# Nanobody substitutions against a DNA-binding protein

Target, a DNA-binding protein: MTDVKAIAKEVVKELKRGQSIVVTASDIALMCAYAPDSKPVRDMLADPTFPPCVSLVEGGTRRYLRKDVERWIERKFQDESRLALQTFRA

Starting nanobody binder, numbered sequentially along its chain: QVQLQESGGGLVQPGGSLRLSCAASGSISSFNPMGWYRQAPGKQREPVAISLTSGITYYAEPVKGRFTISRDNAQNKVYLQMNSLKPEDTAVYYCWLLQVSYRRQSWGQGTQVTVSS

Backbone model:
């Protein structure tokens, strides 16, 4: 019998290590392997369809729900795949 | 505007290897598939390999298993590792970038790859 408790502990550890409930622009850059404060990241955050902030303190760092950002990014990757393959294969 | 600069082309014997590099600069937007096309003398430019921003890759059949595309999103670079090169791989290789948001393609000036004894 595999040690179920050891496996569960590792799963929880990985969830906590990489899965804050909220993310900043720097976290979003890392999620996409972009440089922090780069034009691609700024363009994403400025996109009208990008998820709204969930925490905004006056003068503070803007935060977003990780799940919202991940869903938005996944949709954009799907659009990227569709257009890229159509163009590449044409 | 996006500028593409290729490097790494040259003359190599059959069975040899080359690594092409391409750096993108300028007004780069989000979600920019990058890749490589090639054009042999007297032939039409043809697709070779593409790397999506997500890391997903696609290859033309003649190069599958021999060529490997990779990218560095942080530096906006794409690479083509070409192994087991054959004379029919001789061509000018062009870096290619698609700006998904604008449906706009950009091309490099090309780098010559010659596979000859």
């Amino acid at each position: 019998m595999t040690d179920v408790k050891a496996i569960a502990k590792e799963v929880v550890k990985e969830l906590k290590r990489g899965q804050s409930i909220v993310v900043t622009a720097s976290d979003i850059a890392l999620m996409c392997a972009y440089a922090p404060d780069s034009k691609p990241v700024r363009d994403m955050l400025a996109d009208p369809t990008f998820p709204p902030c969930v925490s905004l303190v006056e003068g503070g760092t803007r935060r977003y729900l990780r799940k919202d950002v991940e869903r938005w990014i996944e949709r954009k990757f799907q659009d990227e795949s569709r257009l890229a393959l159509q163009t590449f294969r044409a | 505007q996006v500028q593409l600069q290729e490097s790494g082309g040259g003359l190599v014997q059959p069975g040899g290897s080359l690594r092409l590099s391409c750096a993108a600069s300028g007004s780069i937007s989000s979600f920019n598939p990058m890749g490589w096309y090639r054009q042999a003398p007297g032939k039409q430019r043809e697709p070779v390999a593409i790397s999506l921003t997500s890391g997903i890759t696609y290859y033309a059949e003649p190069v599958k298993g021999r060529f490997t595309i990779s990218r560095d999103n942080a530096q906006n670079k794409v690479y083509l590792q070409m192994n087991s090169l054959k004379p029919e791989d001789t061509a000018v290789y062009y870096c290619w970038l698609l700006q998904v948001s604008y449906r706009r393609q950009s091309w490099g000036q090309g780098t010559q790859v010659t596979v000859s004894s």

All structures and binding effects here, however plausible, are computed rather than measured.

## CDR1, CDR2 and CDR3 on the target's helices

Does the F31R, Q105N design show enhanced predicted affinity over the starting binder, our first reference?

Result: No, greatly diminished. In the reference, the binder's Phe31 (CDR1) lies against target Trp72, Lys76 and Phe77, and its Gln105 (CDR3) against target Thr87. The variant cannot be placed reliably on the target. A charged arginine may suit that largely aromatic patch poorly, but either substitution could be responsible.

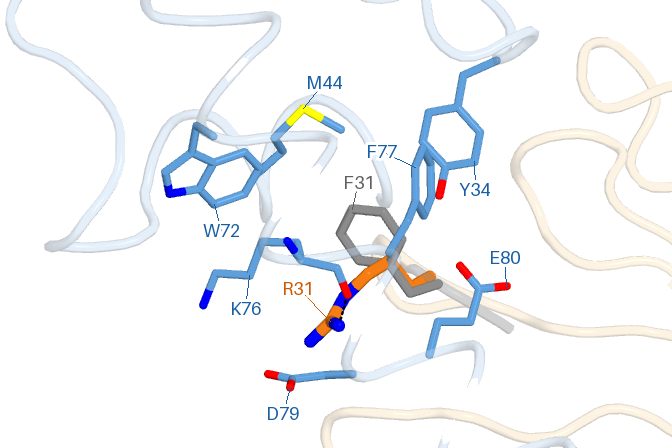
F31R, with the old side chain gray, the new one orange, and target residues including Trp72, Lys76 and Phe77 blue. Dashes in these pictures mark polar contacts in a single prediction; the text follows the consensus of the predictions, so the two can differ.

Is complex formation predicted to be favored or disfavored by S54N?

Result: Favored. In CDR2, serine and asparagine both touch target Phe77, though the larger amide may cover the ring better. Farther away, binder Ser30 gains hydrogen bonds to target Asp43 and the backbone of target Met44, which could also contribute. S54N is carried into the reference.

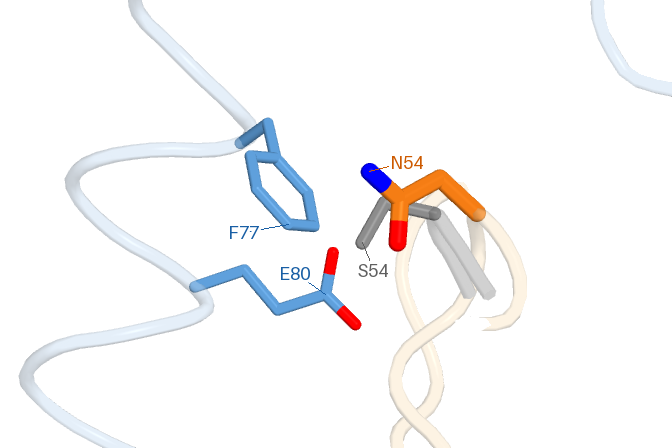
S54N beside target Phe77 and Glu80.

Would N54D with L98R hurt how this binder sticks to the target?

Result: Yes, the pair is predicted to hurt. The binder shifts, and its Asp54 leaves target Phe77 to hydrogen-bond with target Tyr34. In CDR3, Leu98 touches target Leu83 and Ala84, whereas arginine keeps only the Leu83 contact. Both substitutions add charge at nonpolar contacts, a plausible cost that cannot be assigned to either alone.

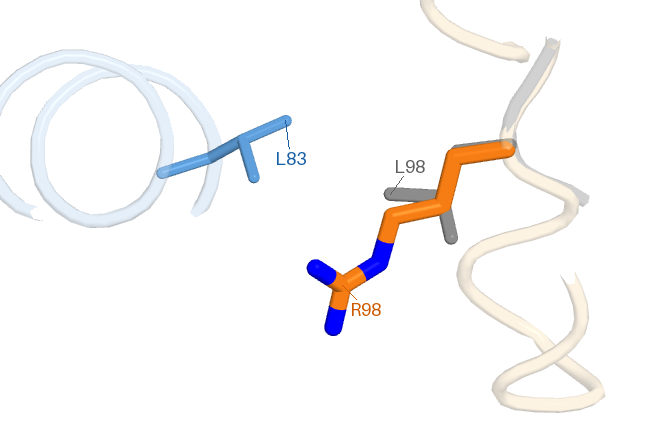
L98R near target Leu83, with the old binder laid onto the new pose.

Is the S29K, I50Y design predicted to improve on the reference?

Result: Yes, it is an improvement. The binder's Ser29 (CDR1) only grazes the target, while lysine forms a salt bridge with target Asp43. In CDR2, Tyr50 keeps isoleucine's contacts with target Ala84 and Phe88 but offers them a broad ring. Charge pairing, fuller packing or both could explain the gain, and both substitutions are kept.

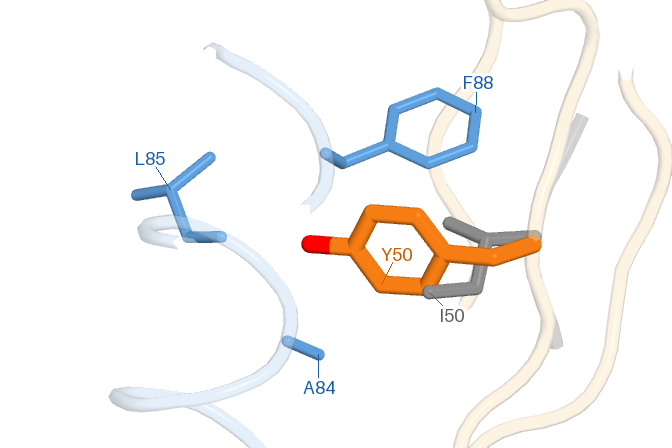
I50Y beside target Ala84, Leu85 and Phe88.

How does the F31N design compare with the reference in predicted affinity?

Result: It falls far short. The binder's Phe31 now nestles among target Met44, Trp72, Ile73, Lys76 and Glu80, and its backbone hydrogen-bonds to target Tyr34. Asparagine keeps only Glu80, to which it makes a hydrogen bond, and the neighboring Lys29 loses its salt bridge. A polar contact seems a poor exchange for a well-surrounded hydrophobic ring.

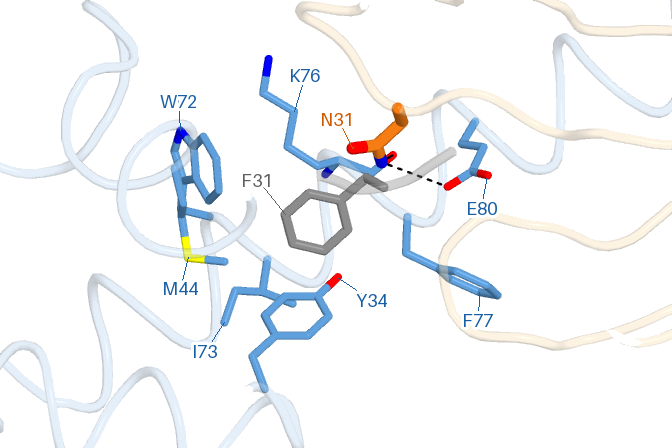
F31N among target Tyr34, Met44, Trp72, Ile73, Lys76 and Glu80.

Does N54K enhance the predicted affinity relative to the reference?

Result: No, it diminishes it. Lysine touches target Phe77 just as asparagine does, so the local contacts do not explain the drop. In CDR1, however, binder Gly26 and Ser30 lose their hydrogen bonds to target Lys39 and Asp43, respectively. A long, charged side chain may disturb how the whole binder sits.

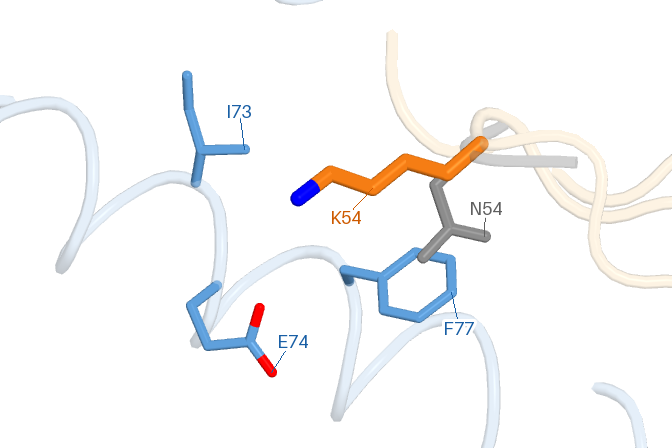
N54K near target Ile73, Glu74 and Phe77.

Do P33A and N54S together favor or disfavor complex formation?

Result: It is predicted to be strongly disfavored. The binder's Pro33 (CDR1) rests on target Glu80 and Ala84, but alanine only brushes Ala84. Binder Ser54 has no lasting contact in place of asparagine's with target Phe77, and the pose shifts. The reversion undoes an earlier gain, while removing proline may also loosen the loop.

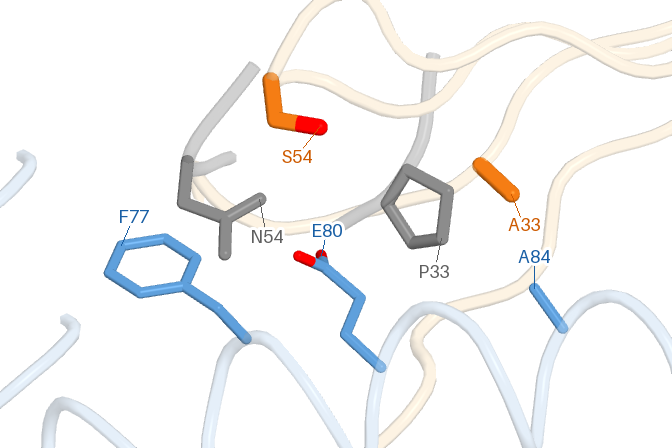
P33A and N54S with target Phe77, Glu80 and Ala84.

Would I28L with Q99D hurt the binder's hold on the target?

Result: No, the pair is predicted to help. In CDR1, leucine sits on target Pro40 as isoleucine does, and in CDR3 neither Gln99 nor Asp99 touches the target consistently. The contacts do not explain the gain. Binder Lys29 even loses its salt bridge to target Asp43, suggesting that the bridge is dispensable. Both substitutions join the reference.

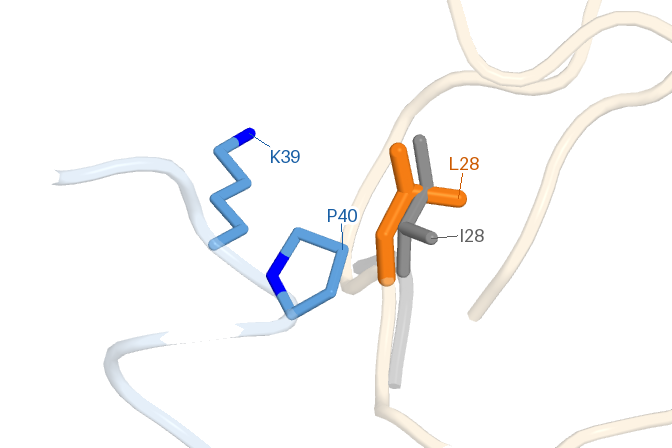
I28L beside target Lys39 and Pro40.

## The Ala84 to Phe88 patch and contacts beyond it

Is the Y50R, R103K design predicted to be an improvement on the reference?

Result: No, it is a large step backward. The binder's Arg50 keeps tyrosine's contacts with target Ala84 and Phe88 and adds hydrogen bonds to target Thr87 and the Ala84 backbone. In CDR3, Lys103 still touches target Leu83 and avoids arginine's close approach to the like-charged target Arg82. These apparent gains may be outweighed by placing a charge on a nonpolar patch, though neither substitution is tested alone.

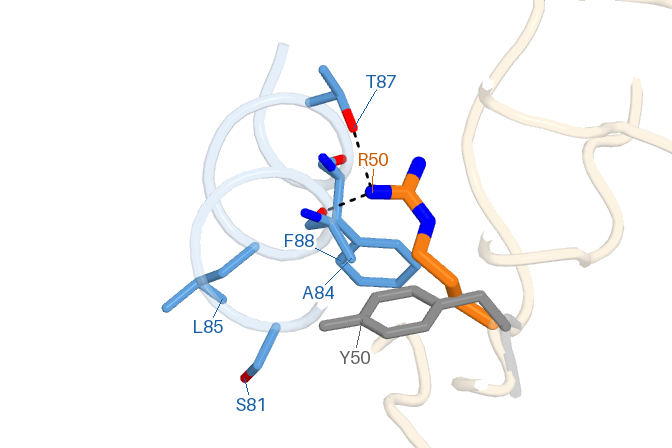
Y50R with target Ala84, Thr87 and Phe88.

How does the predicted affinity of the S30Q, Y50F design compare with that of the reference?

Result: It falls well below. The binder's Ser30 fits against target Tyr34, Pro40 and Met44 and hydrogen-bonds to target Asp43. Glutamine loses Met44 and Asp43, keeping Pro40 and making a backbone hydrogen bond to Tyr34. Binder Phe50 retains target Ala84 and Phe88 and adds Leu85. The contact losses point toward position 30, but a role for tyrosine's missing hydroxyl cannot be excluded.

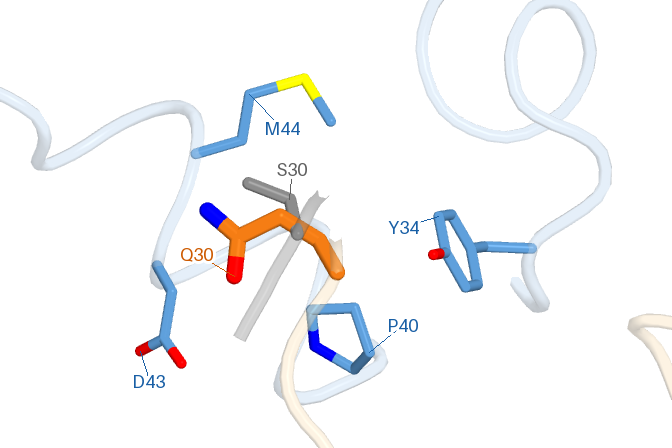
S30Q among target Tyr34, Pro40, Asp43 and Met44.

Does the Y58F design show enhanced predicted affinity over the reference?

Result: No, the two are comparable. The binder's Tyr58 (CDR2) just skims target Ser81, while phenylalanine leans on target Leu85 and Phe88. The added hydrophobic contact brings no clear benefit, and the reference keeps tyrosine.

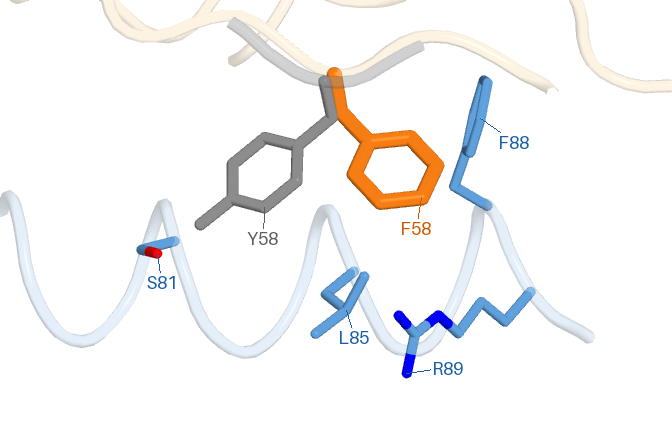
Y58F near target Ser81, Leu85 and Phe88.

Is complex formation favored or disfavored by Y50I?

Result: Strongly disfavored, by prediction. Isoleucine still touches target Ala84 and Phe88, but binder Ser30 loses its packing against target Tyr34 and Pro40, and binder Phe31 loses target Met44. Tyrosine's ring may help hold the binder at an angle that seats CDR1. This lone reversion suggests that I50Y contributes to the earlier gain made alongside S29K.

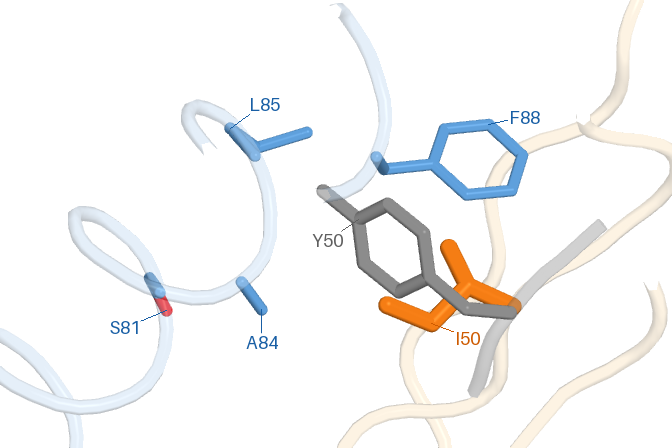
Y50I beside target Ala84, Leu85 and Phe88.

## The CDR1 pocket and the surface around Glu80

Would S30D with F31Y weaken the binder's grip on the target?

Result: Yes, it is predicted to weaken it badly. No dependable pose emerges. In the reference, binder Ser30 hydrogen-bonds to target Asp43, and binder Phe31 sits among target Cys32, Met44, Ile73 and Lys76. Aspartate could repel Asp43, and tyrosine's hydroxyl could crowd the pocket, but this design cannot separate the two.

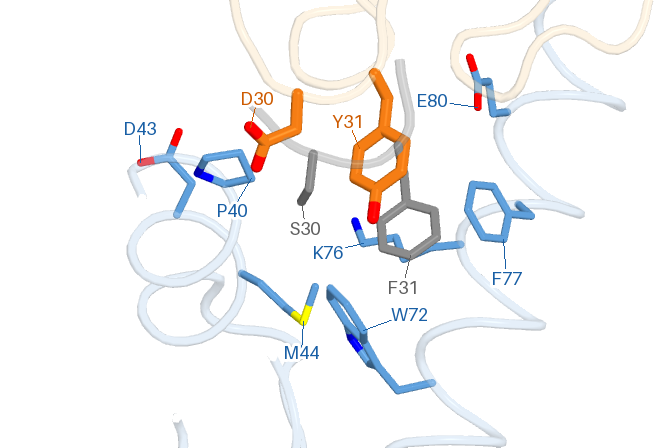
S30D and F31Y with target Asp43, Met44, Trp72 and Lys76.

Is the L28F, F31L design expected to improve on the reference?

Result: No, it is a major setback. The binder's Phe28 gives up leucine's packing on target Pro40 and makes a backbone hydrogen bond to target Lys39. Binder Leu31 loses target Cys32, Met44 and Ile73, touching Lys76, Phe77 and Glu80 instead. Hydrophobicity alone may be insufficient at position 31, although the bulkier residue 28 could share the blame.

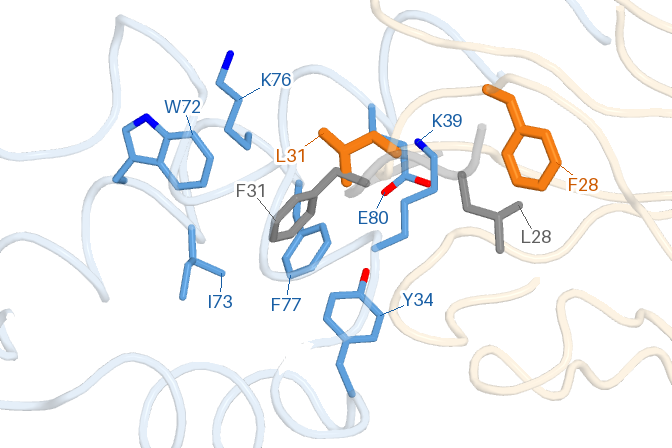
L28F and F31L with target Lys39, Ile73, Lys76, Phe77 and Glu80.

How does the S30L, V100W design compare with the reference in modelled affinity?

Result: It trails far behind. The binder's Leu30 preserves serine's packing on target Tyr34, Pro40 and Met44 but has no hydroxyl, and the hydrogen bonds to target Asp43 disappear. In CDR3, Val100 touches target Leu83, whereas tryptophan finds no stable partner. Either loss could matter, and the extra bulk appears to replace neither.

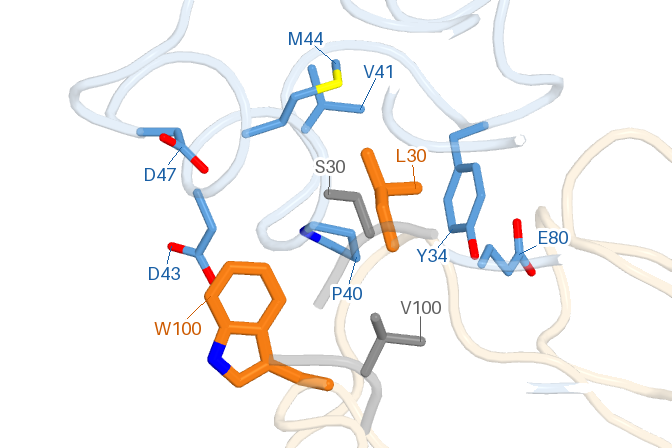
S30L and V100W with target Tyr34, Pro40, Asp43, Met44 and Glu80.

Do K29I and T53Y together enhance predicted affinity over the reference?

Result: No, it is diminished. The binder's Ile29 exchanges lysine's packing on target Asp43 for a backbone hydrogen bond, and binder Leu28 moves off target Pro40. In CDR2, Thr53 hydrogen-bonds to target Glu80 through both backbone and side chain, while tyrosine keeps only the backbone bond. The loss of threonine's well-placed hydroxyl or the CDR1 rearrangement could account for the decline.

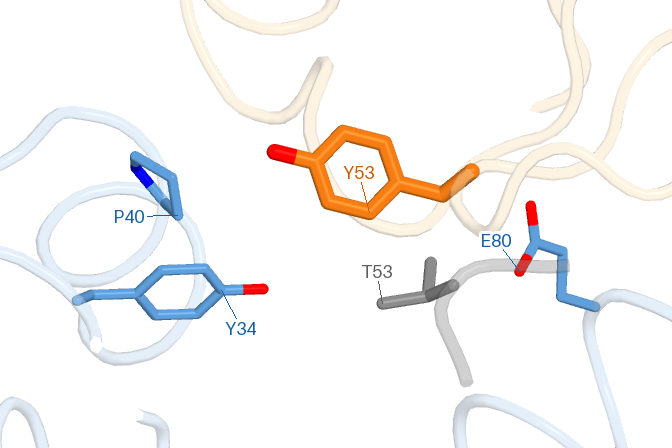
T53Y with target Tyr34, Pro40 and Glu80.

Is complex formation predicted to be favored or disfavored by F31Y alone?

Result: Heavily disfavored. Tyrosine touches target Lys76 and Glu80 but loses phenylalanine's contacts with target Cys32, Met44 and Ile73, along with the backbone hydrogen bond to target Tyr34. Binder Leu28 and Lys29 also lose their packing. The pocket apparently cannot accommodate an added hydroxyl, so F31Y could be enough to explain the poor showing of its earlier pairing with S30D.

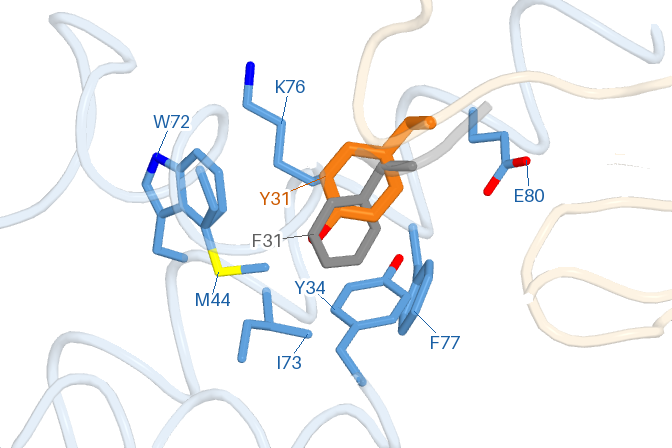
F31Y among target Tyr34, Met44, Ile73, Lys76 and Glu80.

Would L52Y hurt how this binder sticks to the target?

Result: Yes, it is predicted to hurt severely. The binder's Leu52 (CDR2) is tucked against target Phe77, Glu80 and Ser81. With tyrosine there, the complex has no trustworthy pose, perhaps because the ring is too large for the space.

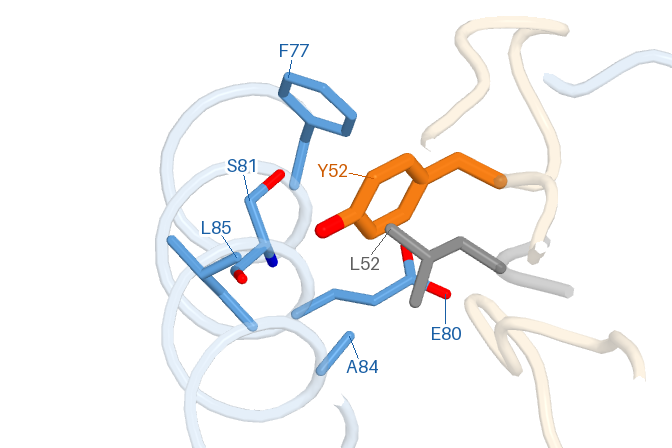
L52Y beside target Phe77, Glu80 and Ser81.

## What this target wants from a binder

The best design carries I28L, S29K, I50Y, S54N and Q99D. It is predicted to bind far better than the starting nanobody, and its interface is modelled with confidence.

Final binder: QVQLQESGGGLVQPGGSLRLSCAASGSLKSFNPMGWYRQAPGKQREPVAYSLTNGITYYAEPVKGRFTISRDNAQNKVYLQMNSLKPEDTAVYYCWLLDVSYRRQSWGQGTQVTVSS

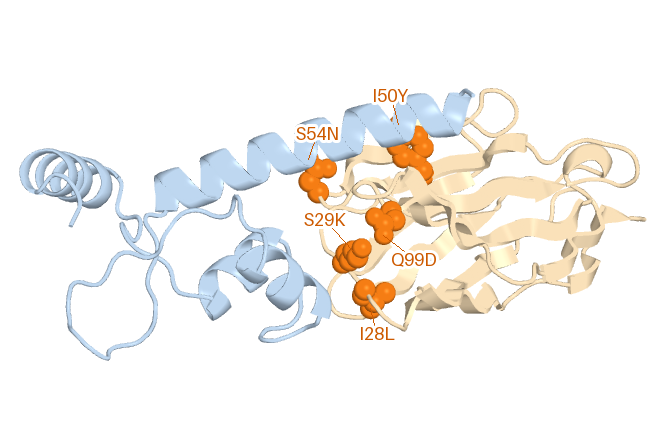
The whole final complex, with the target pale blue, the binder pale orange and side chains that differ from the start as orange spheres.

In the binder's CDR1, the predictions favor phenylalanine at position 31, seated among target Cys32, Met44, Ile73 and Lys76. Asparagine and tyrosine each fare far worse alone, as do arginine and leucine in paired substitutions. Position 30 appears to need a small hydrogen-bonding side chain, serine, facing target Asp43. Binder Leu28, Lys29 and Pro33 support this loop, though their individual contributions are unresolved.

In CDR2, the predictions favor tyrosine at position 50 against target Ala84 and Phe88, leucine at 52 and a neutral asparagine at 54 against target Phe77, and probably threonine at 53 to hydrogen-bond with target Glu80. Position 58 accepts either tyrosine or phenylalanine. In CDR3, the best design keeps the nonpolar Leu98 and Val100 on target Leu83. Its framework adds untested contacts, with Tyr37 and Pro47 on target Phe88, and Asn73 and Ala74 around target Ala33.

The predictions argue against polar groups in the pocket that holds binder residue 31, a bulky ring at 52, a return to isoleucine at 50 and charge at 54. Larger side chains at 30 also look risky. New hydrogen bonds or contacts are no guarantee of a gain, and most of the poorer designs disturb the seating of CDR1, even when the substitution lies in another loop.